Engineer: The target is a uracil-DNA glycosylase-like domain-containing protein.

Target sequence: MLISSHLNKYRQTILELPEDKKLSKAELLASDLLMKRSGLLEMYYAPHNEYVNPAAKVVIIGITPGWTQLRIALQAAKAGLKAGLSDEAVCRLAKEAAGFAGTMRTHLTDMLDALELHRYLGAESCGDLFQDQHELLHTTSLLRFPVFVAGNNYNGTHPHLLTNPFLNQTALRSLQDELSLMNQPIIIPLGKNVEQVLQQLAADGVLDARDCLWGFPHPSGANGHRHKQFASHQESMRNKIRALSGK

Starting minibinder: SESEVLKFVRRLIKAIKKRQKEFRSDDDGDDDDDDDDDIIIKVIIYARIDKFVADSSDGPFVDALRDIVDNFRSLTLSDLKKRLQSIKSRMS

The two are predicted to dock like this:
Amino acid sequence: MLISSHLNKYRQTILELPEDKKLSKAELLASDLLMKRSGLLEMYYAPHNEYVNPAAKVVIIGITPGWTQLRIALQAAKAGLKAGLSDEAVCRLAKEAAGFAGTMRTHLTDMLDALELHRYLGAESCGDLFQDQHELLHTTSLLRFPVFVAGNNYNGTHPHLLTNPFLNQTALRSLQDELSLMNQPIIIPLGKNVEQVLQQLAADGVLDARDCLWGFPHPSGANGHRHKQFASHQESMRNKIRALSGK
Amino acid sequence: SESEVLKFVRRLIKAIKKRQKEFRSDDDGDDDDDDDDDIIIKVIIYARIDKFVADSSDGPFVDALRDIVDNFRSLTLSDLKKRLQSIKSRMS
């Protein structure tokens, strides 16, 4: 389902994006997709996080979409609009296209399978969440729309999300709205920066801390501490999943 | 008609080759973008197949295109190209 309707405003700008060549960062950042600016912070429209899967049993949460995810989401949305798909189908297509791929998907799958999440879901592997079992998965971000700091990807610090009033207010409202549509999914925060925000939301009564897999490392290949972080929290996270399955 | 399906499949194969060429020529030296380019090309072709199938009467070649739509998430760009070539070959 769609949780917002910003696509209507940006439809023509998306349709005018180049299709026959690789979309450059400079072309995008010069476009009419800028939603808000606060000092060096710039927020750009992307369609994929307007789609919410209310049937999801698993929610994976990052900080905000990066440049790569924004490029893919916009090209997918353009393709869907040109094909005459509905606004929901366009945003869903953009979500599925901008989802985890390559080594990051492999790292996610390996860690989630080691936690036995696939057993709880009745799947052979958590890799199925990106294929035949995609109805069980929702991916989102604390900031639904891409945020850049002086033209660079925002990673949750400098400024810190919780201490910047603009970012904090936006993140809290967006995530509350999404989670309210779901029936207590397992929540997977991608890394410490996301975890810190979710711990604050749990303390404020916005979500149940028992639904969160605390200590889950960011799956990026650039995270050199991933294996150690995972090993340190593996048993705690596995036990939480077992408790949810009623075992 | 079969003639319309063949024209469509030929256009898709041409479109894939054109975009692969254009995306490679724009490579800025960041080698981690190759999967992203394939995803974008695949999604463009998927959206066109989905529309064509929705606008078409049933038939064995339209059913083959529908199978591509139904299995899109598990197909690589290479797999998609092979399926389109197979449909083209069967129609020749």

Analyst: Every structure and outcome here is computed, and none reflects a measured affinity.

Engineer: The first step is F23Y. In the binder's first helix, F23 rests against target K21 and K22. Which way does predicted affinity move?

Analyst: It stays put. Y23 touches the same lysines, so the added hydroxyl seems to offer little. The starting design remains the current lead.

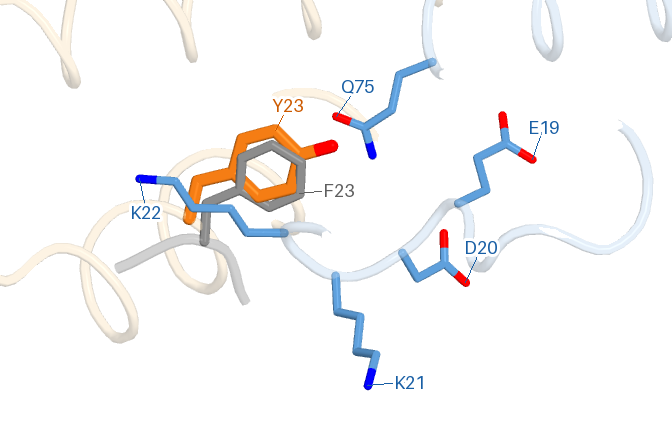
F23Y near target K21 and K22, with the old side chain gray, the new one orange and target residues blue. Only one of the repeated predictions is pictured each time, with dashes for its possible hydrogen bonds; some don't hold up in repeat predictions, and the text doesn't count them.

Engineer: Binder R19 forms a salt bridge with target E19, and I44, in the second helix, meets target A79. What happens with R19L/I44T?

Analyst: Predicted affinity holds steady. L19 only grazes E19, while T44 still meets A79. That salt bridge looks dispensable, and neither substitution is kept.

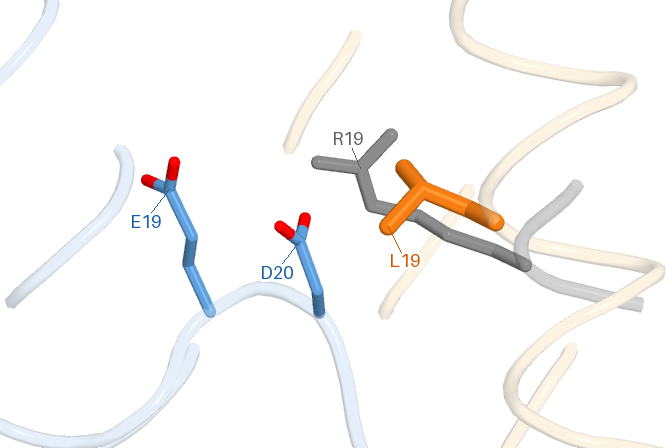
R19L beside target E19 and D20.

Engineer: Binder D26 brushes target K21, and Y46 lies against target L93. Does D26Q/Y46F improve complementarity?

Analyst: No, modelled binding is unchanged, so the current lead stands. Q26 contacts K21 and hydrogen-bonds to the target backbone at D20 and K22, without evident benefit. F46 covers L93 as tyrosine did.

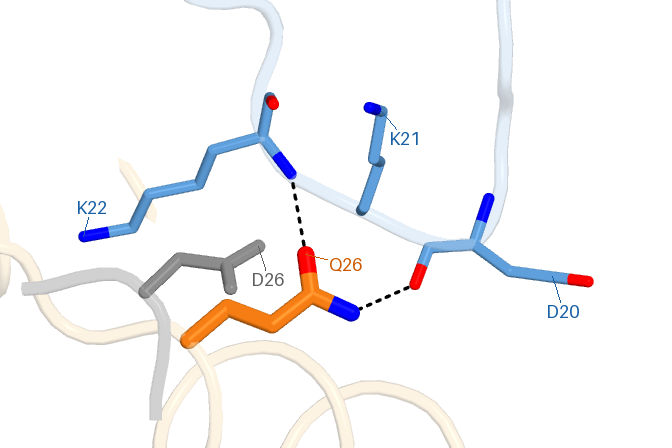
D26Q with target D20, K21 and K22.

Engineer: Next is D33E/Y46K, both in the second helix. D33 has no stable partner, and Y46 sits on target L93. Where does predicted affinity go?

Analyst: Upward, making this the current lead. E33 just reaches target K22, and K46 only skims L93. Such faint contacts don't explain the gain, and this step cannot separate the substitutions.

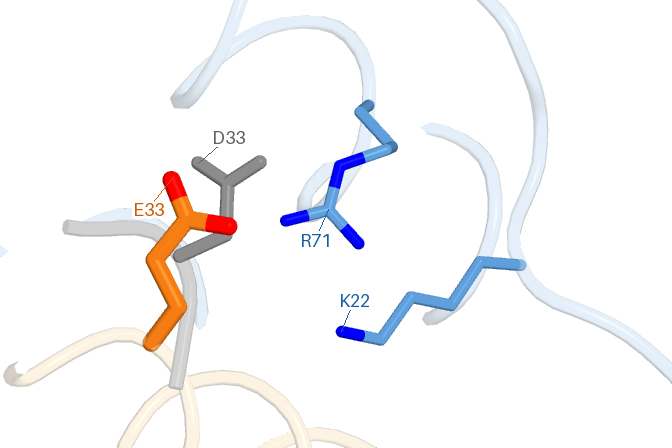
D33E near target K22 and R71.

Engineer: Binder V43 nestles among target A76, L93 and A97. In the third helix, R73 pairs with target E96, touches Q131 and hydrogen-bonds to H134, though it lies near the like-charged R92. S74 has no steady contact. What does V43M/R73H/S74Y do?

Analyst: Predicted affinity falls sharply, and the variant is dropped. With no reliable binding arrangement, there are no new contacts to read. Methionine may crowd the valine's site, or histidine may fail to replace arginine's reach and charge, but no substitution can be singled out.

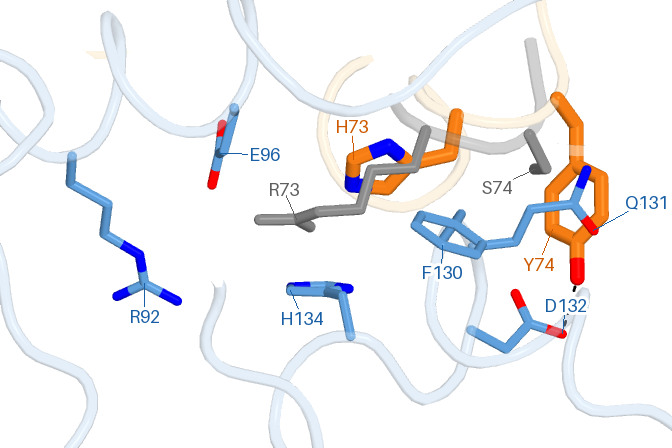
R73H and S74Y near target R92, E96, Q131 and H134.

Engineer: Does S74G alone, removing that unengaged serine side chain, improve the fit?

Analyst: No, computed binding is about the same, and serine stays. G74 finds no partner either, suggesting this position contributes little. Elsewhere, binder R19 loses a hydrogen bond to the backbone of target E19.

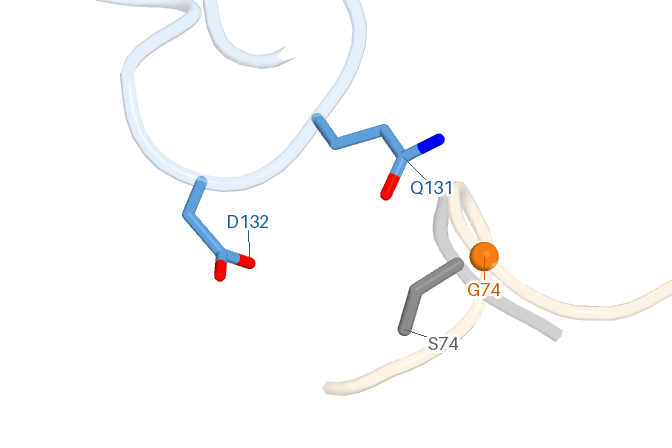
S74G near target Q131 and D132.

Engineer: Binder V43 contacts target A76, L93 and A97, while I44 now only grazes A79. Which way does V43I/I44W move predicted affinity?

Analyst: Downward, so both are discarded. The binder has no dependable placement. Both substitutions add bulk facing small alanines on the target helices, which could hinder close approach, though either might be responsible.

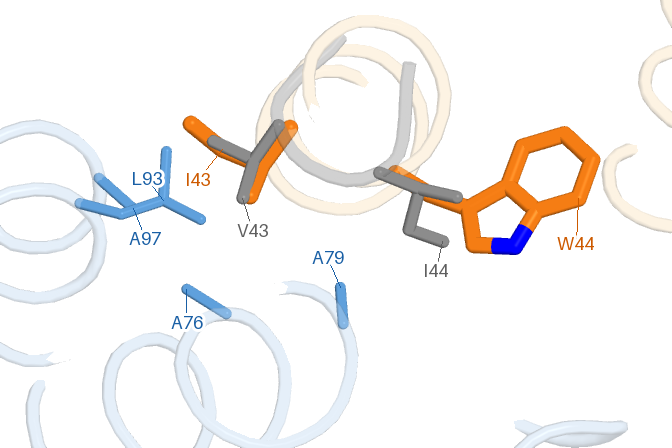
V43I and I44W facing target A76, A79, L93 and A97.

Engineer: Binder E33 lightly touches target K22. What happens when E33D restores the original aspartate?

Analyst: Predicted affinity holds steady, although D33 has no lasting contact. Since K46 is still present, the earlier gain probably came mainly from Y46K. The current lead keeps E33.

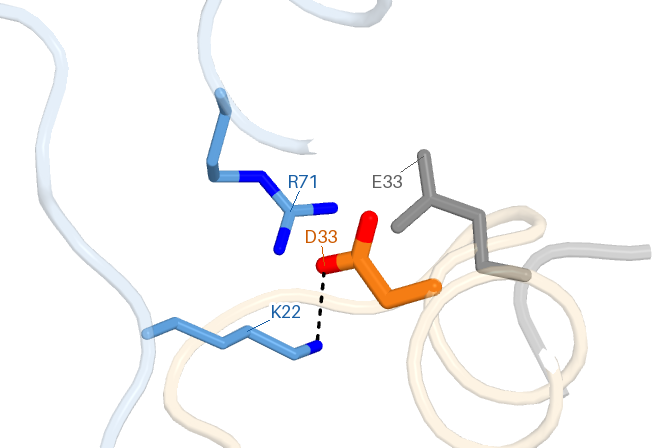
E33D near target K22 and R71.

Engineer: Now F23Y/D26E/D36E. Binder F23 lies on target K21, D26 has no steady partner, and D36 touches target I72 and forms a salt bridge with R71. Does complementarity improve?

Analyst: Yes, predicted binding improves, and all three enter the current lead. Y23 stays on K21, and E26 brushes K21 and K22. E36 keeps the bridge and lies against T68, R71 and I72. Longer acidic side chains may reach these basic patches more easily. F23Y alone was neutral earlier, but credit can't be assigned here.

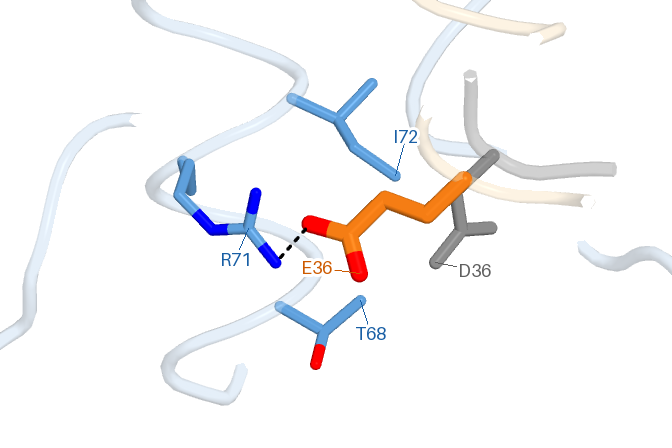
D36E with target T68, R71 and I72.

Engineer: Binder E22 sits near the like-charged target D20, E36 bridges to R71 while touching T68 and I72, and S74 grazes Q131. Where does E22N/E36Q/S74T take predicted affinity?

Analyst: Nowhere much, so none is retained. N22 hydrogen-bonds to the backbone of D20, Q36 keeps only I72, and T74 brushes target D132. Relief of repulsion might offset the lost bridge, or that bridge may matter little.

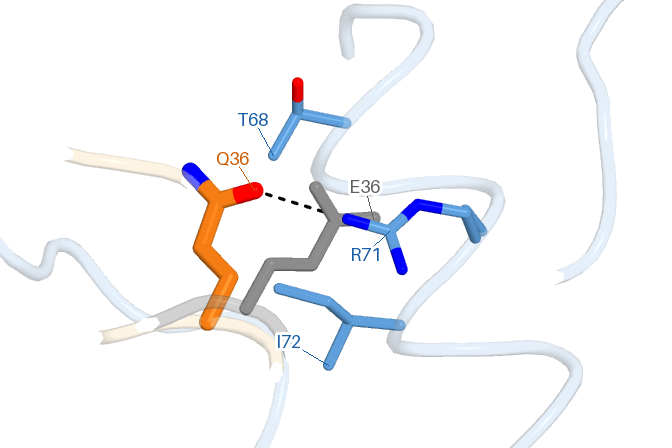
E36Q beside target T68, R71 and I72.

Engineer: Binder D50, in the second helix, is just within reach of target loop residue L85. What happens with D50L?

Analyst: Predicted affinity rises, giving a new current lead. L50 settles against L85, and a hydrocarbon side chain plausibly suits that leucine better than a carboxylate that prefers water. Binder K46 also gains a salt bridge with target E96, and R73 presses against E96, so the benefit may be partly indirect.

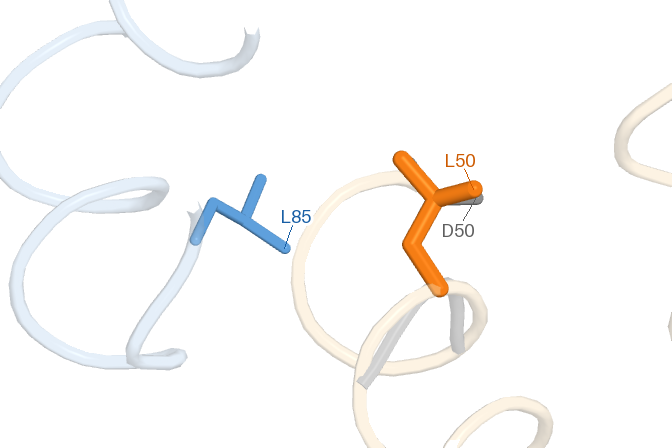
D50L next to target L85.

Engineer: Binder I40 leans on target Q75, along the same interface. Does I40A improve the fit?

Analyst: No, modelled binding worsens, and isoleucine stays. A40 touches target I72 instead. Binder Y23 now hydrogen-bonds to Q75, and D37 replaces E36 as the partner of R71. These adjustments apparently cannot make up for the nonpolar surface that isoleucine supplied.

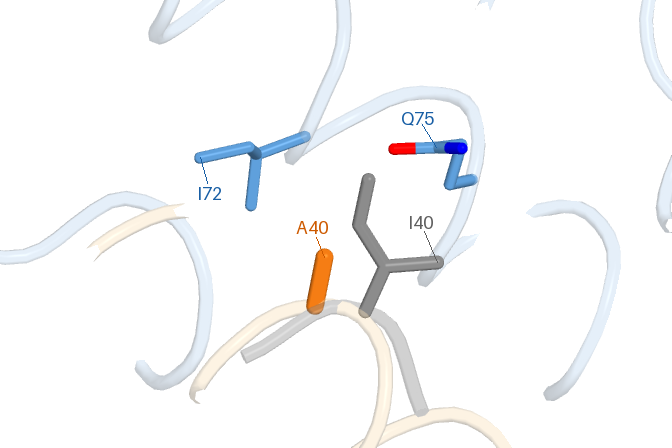
I40A with target I72 and Q75.

Engineer: Binder E22 contacts target D20, V43 sits among A76, L93 and A97, and S74 skims Q131. Which way does predicted affinity go with E22D/V43P/S74R?

Analyst: Steeply downward, with no credible docked arrangement, so the current lead stands. Proline lacks the backbone hydrogen a helix needs and could distort the second helix where it meets the target. That makes V43P the natural suspect, though it isn't isolated.

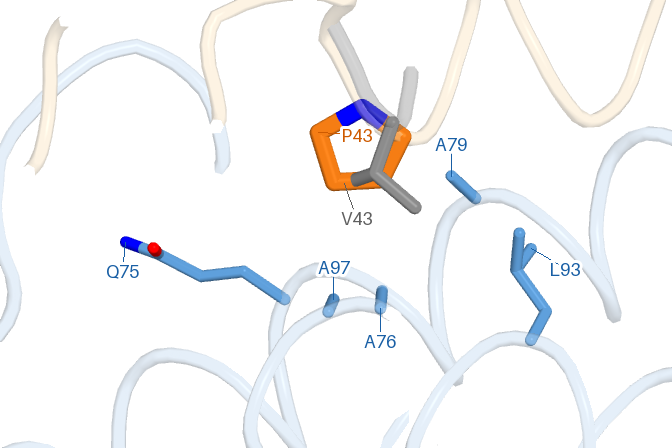
V43P facing target A76, L93 and A97.

Engineer: Binder E36 pairs with target R71 and touches I72, while K46 lies on L93 and pairs with E96. What does E36Q/K46H do?

Analyst: Predicted affinity falls a long way, the binder's placement becomes uncertain, and the pair is dropped. E36Q was tolerated in another combination, which points toward K46H or the two together. Histidine is shorter and mostly uncharged, so it may serve E96 poorly. Yet earlier designs docked with uncharged rings at 46, so charge is an incomplete explanation.

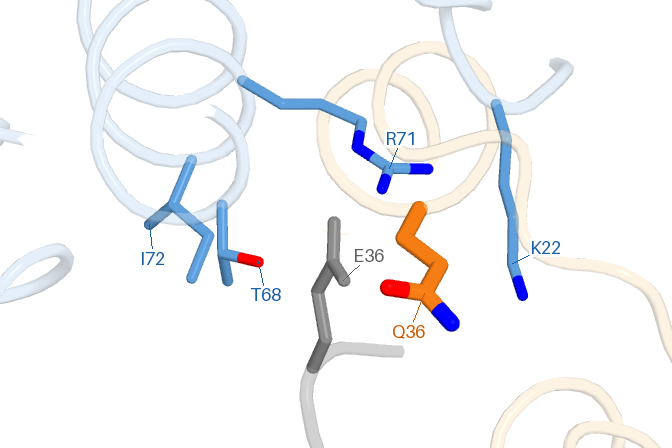
E36Q near target K22, T68, R71 and I72, with the variant laid onto the earlier design's pose.

Engineer: Binder E33 still only brushes target K22. Does E33V improve complementarity?

Analyst: No, predicted binding is unchanged, and E33 stays. V33 grazes target G102, while binder D37 gains a salt bridge with R71. In this setting, position 33 seems too loosely engaged for its chemistry to matter much.

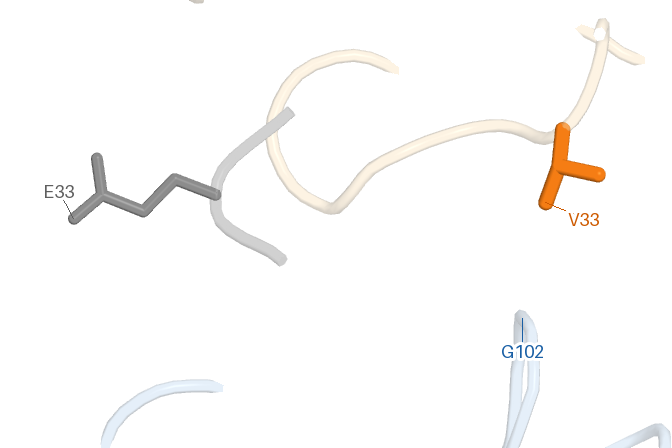
E33V near target G102, with the old binder laid onto the new pose.

Engineer: Binder E36 lies against target R71 and I72, with a salt bridge to the arginine. Which way does E36A move predicted affinity?

Analyst: Upward, and it becomes the current lead. A36 keeps the I72 contact. Binder E33 now takes over the salt bridge with R71 and adds hydrogen bonds to T68 and, through backbone, to R71. Elsewhere, binder E22 no longer sits close to target D20, and L50 loses its L85 contact. Alanine favors helices and may leave room for E33 to engage, which could explain why glutamine, also uncharged but larger, brought no gain.

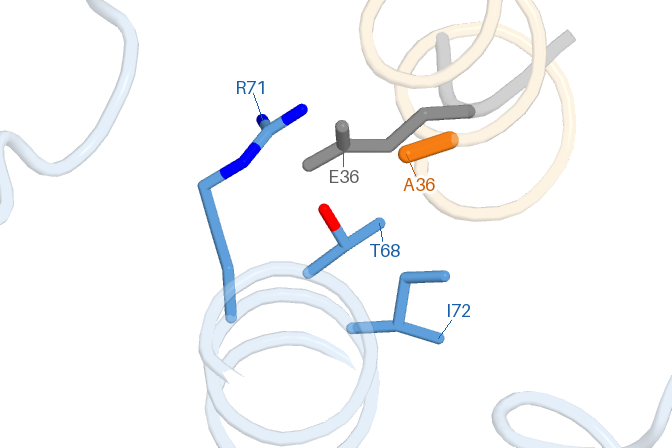
E36A with target T68, R71 and I72.

Engineer: Which design comes out best overall?

Analyst: That one, carrying F23Y/D26E/D33E/D36A/Y46K/D50L. It has a confidently modelled interface and is predicted to bind far better than the start.

Final sequence: SESEVLKFVRRLIKAIKKRQKEYRSEDDGDDDEDDADDIIIKVIIKARILKFVADSSDGPFVDALRDIVDNFRSLTLSDLKKRLQSIKSRMS

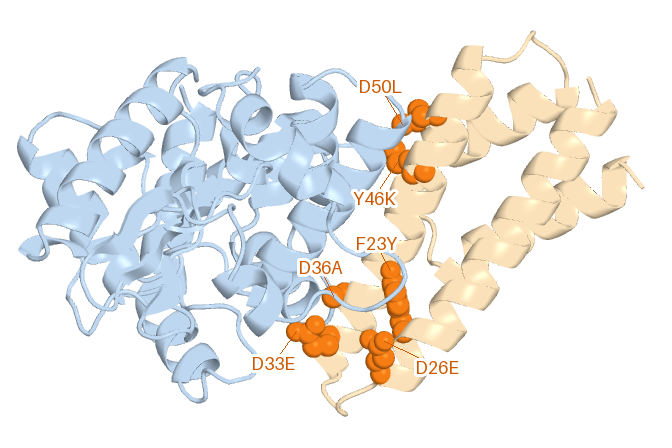
The final complex, with the target pale blue, the binder pale orange and side chains that differ from the start as orange spheres.

Engineer: So what does this target want from a binder?

Analyst: The predictions favor a helix with a closely fitted nonpolar face. Binder A36, I39, I40, V43 and A47 cover target I72, Q75, A76, A79, L93 and A97. Small size appears to suit position 36, whereas 40 needs more bulk than alanine. Valine is the safest choice at 43, although its replacements all came with other substitutions. Leucine is favored over aspartate at 50, even though its L85 contact doesn't persist.

Around that face, the modelled interface uses complementary charges. Acidic binder residues 33 and 37 meet target R71, with 37 also reaching K22. Basic K46 and R73 meet target E96, and R48 meets E19. Binder Y23 and E26 lie along the target's K21 and K22 loop.

The predictions argue against shrinking 40 and, less directly, against extra bulk at 43 and 44, proline in this helix, or histidine at 46 or 73. They also suggest that a salt bridge isn't automatically worth keeping: the one from binder R19 appears expendable, and R71 seems better served from position 33 than from 36.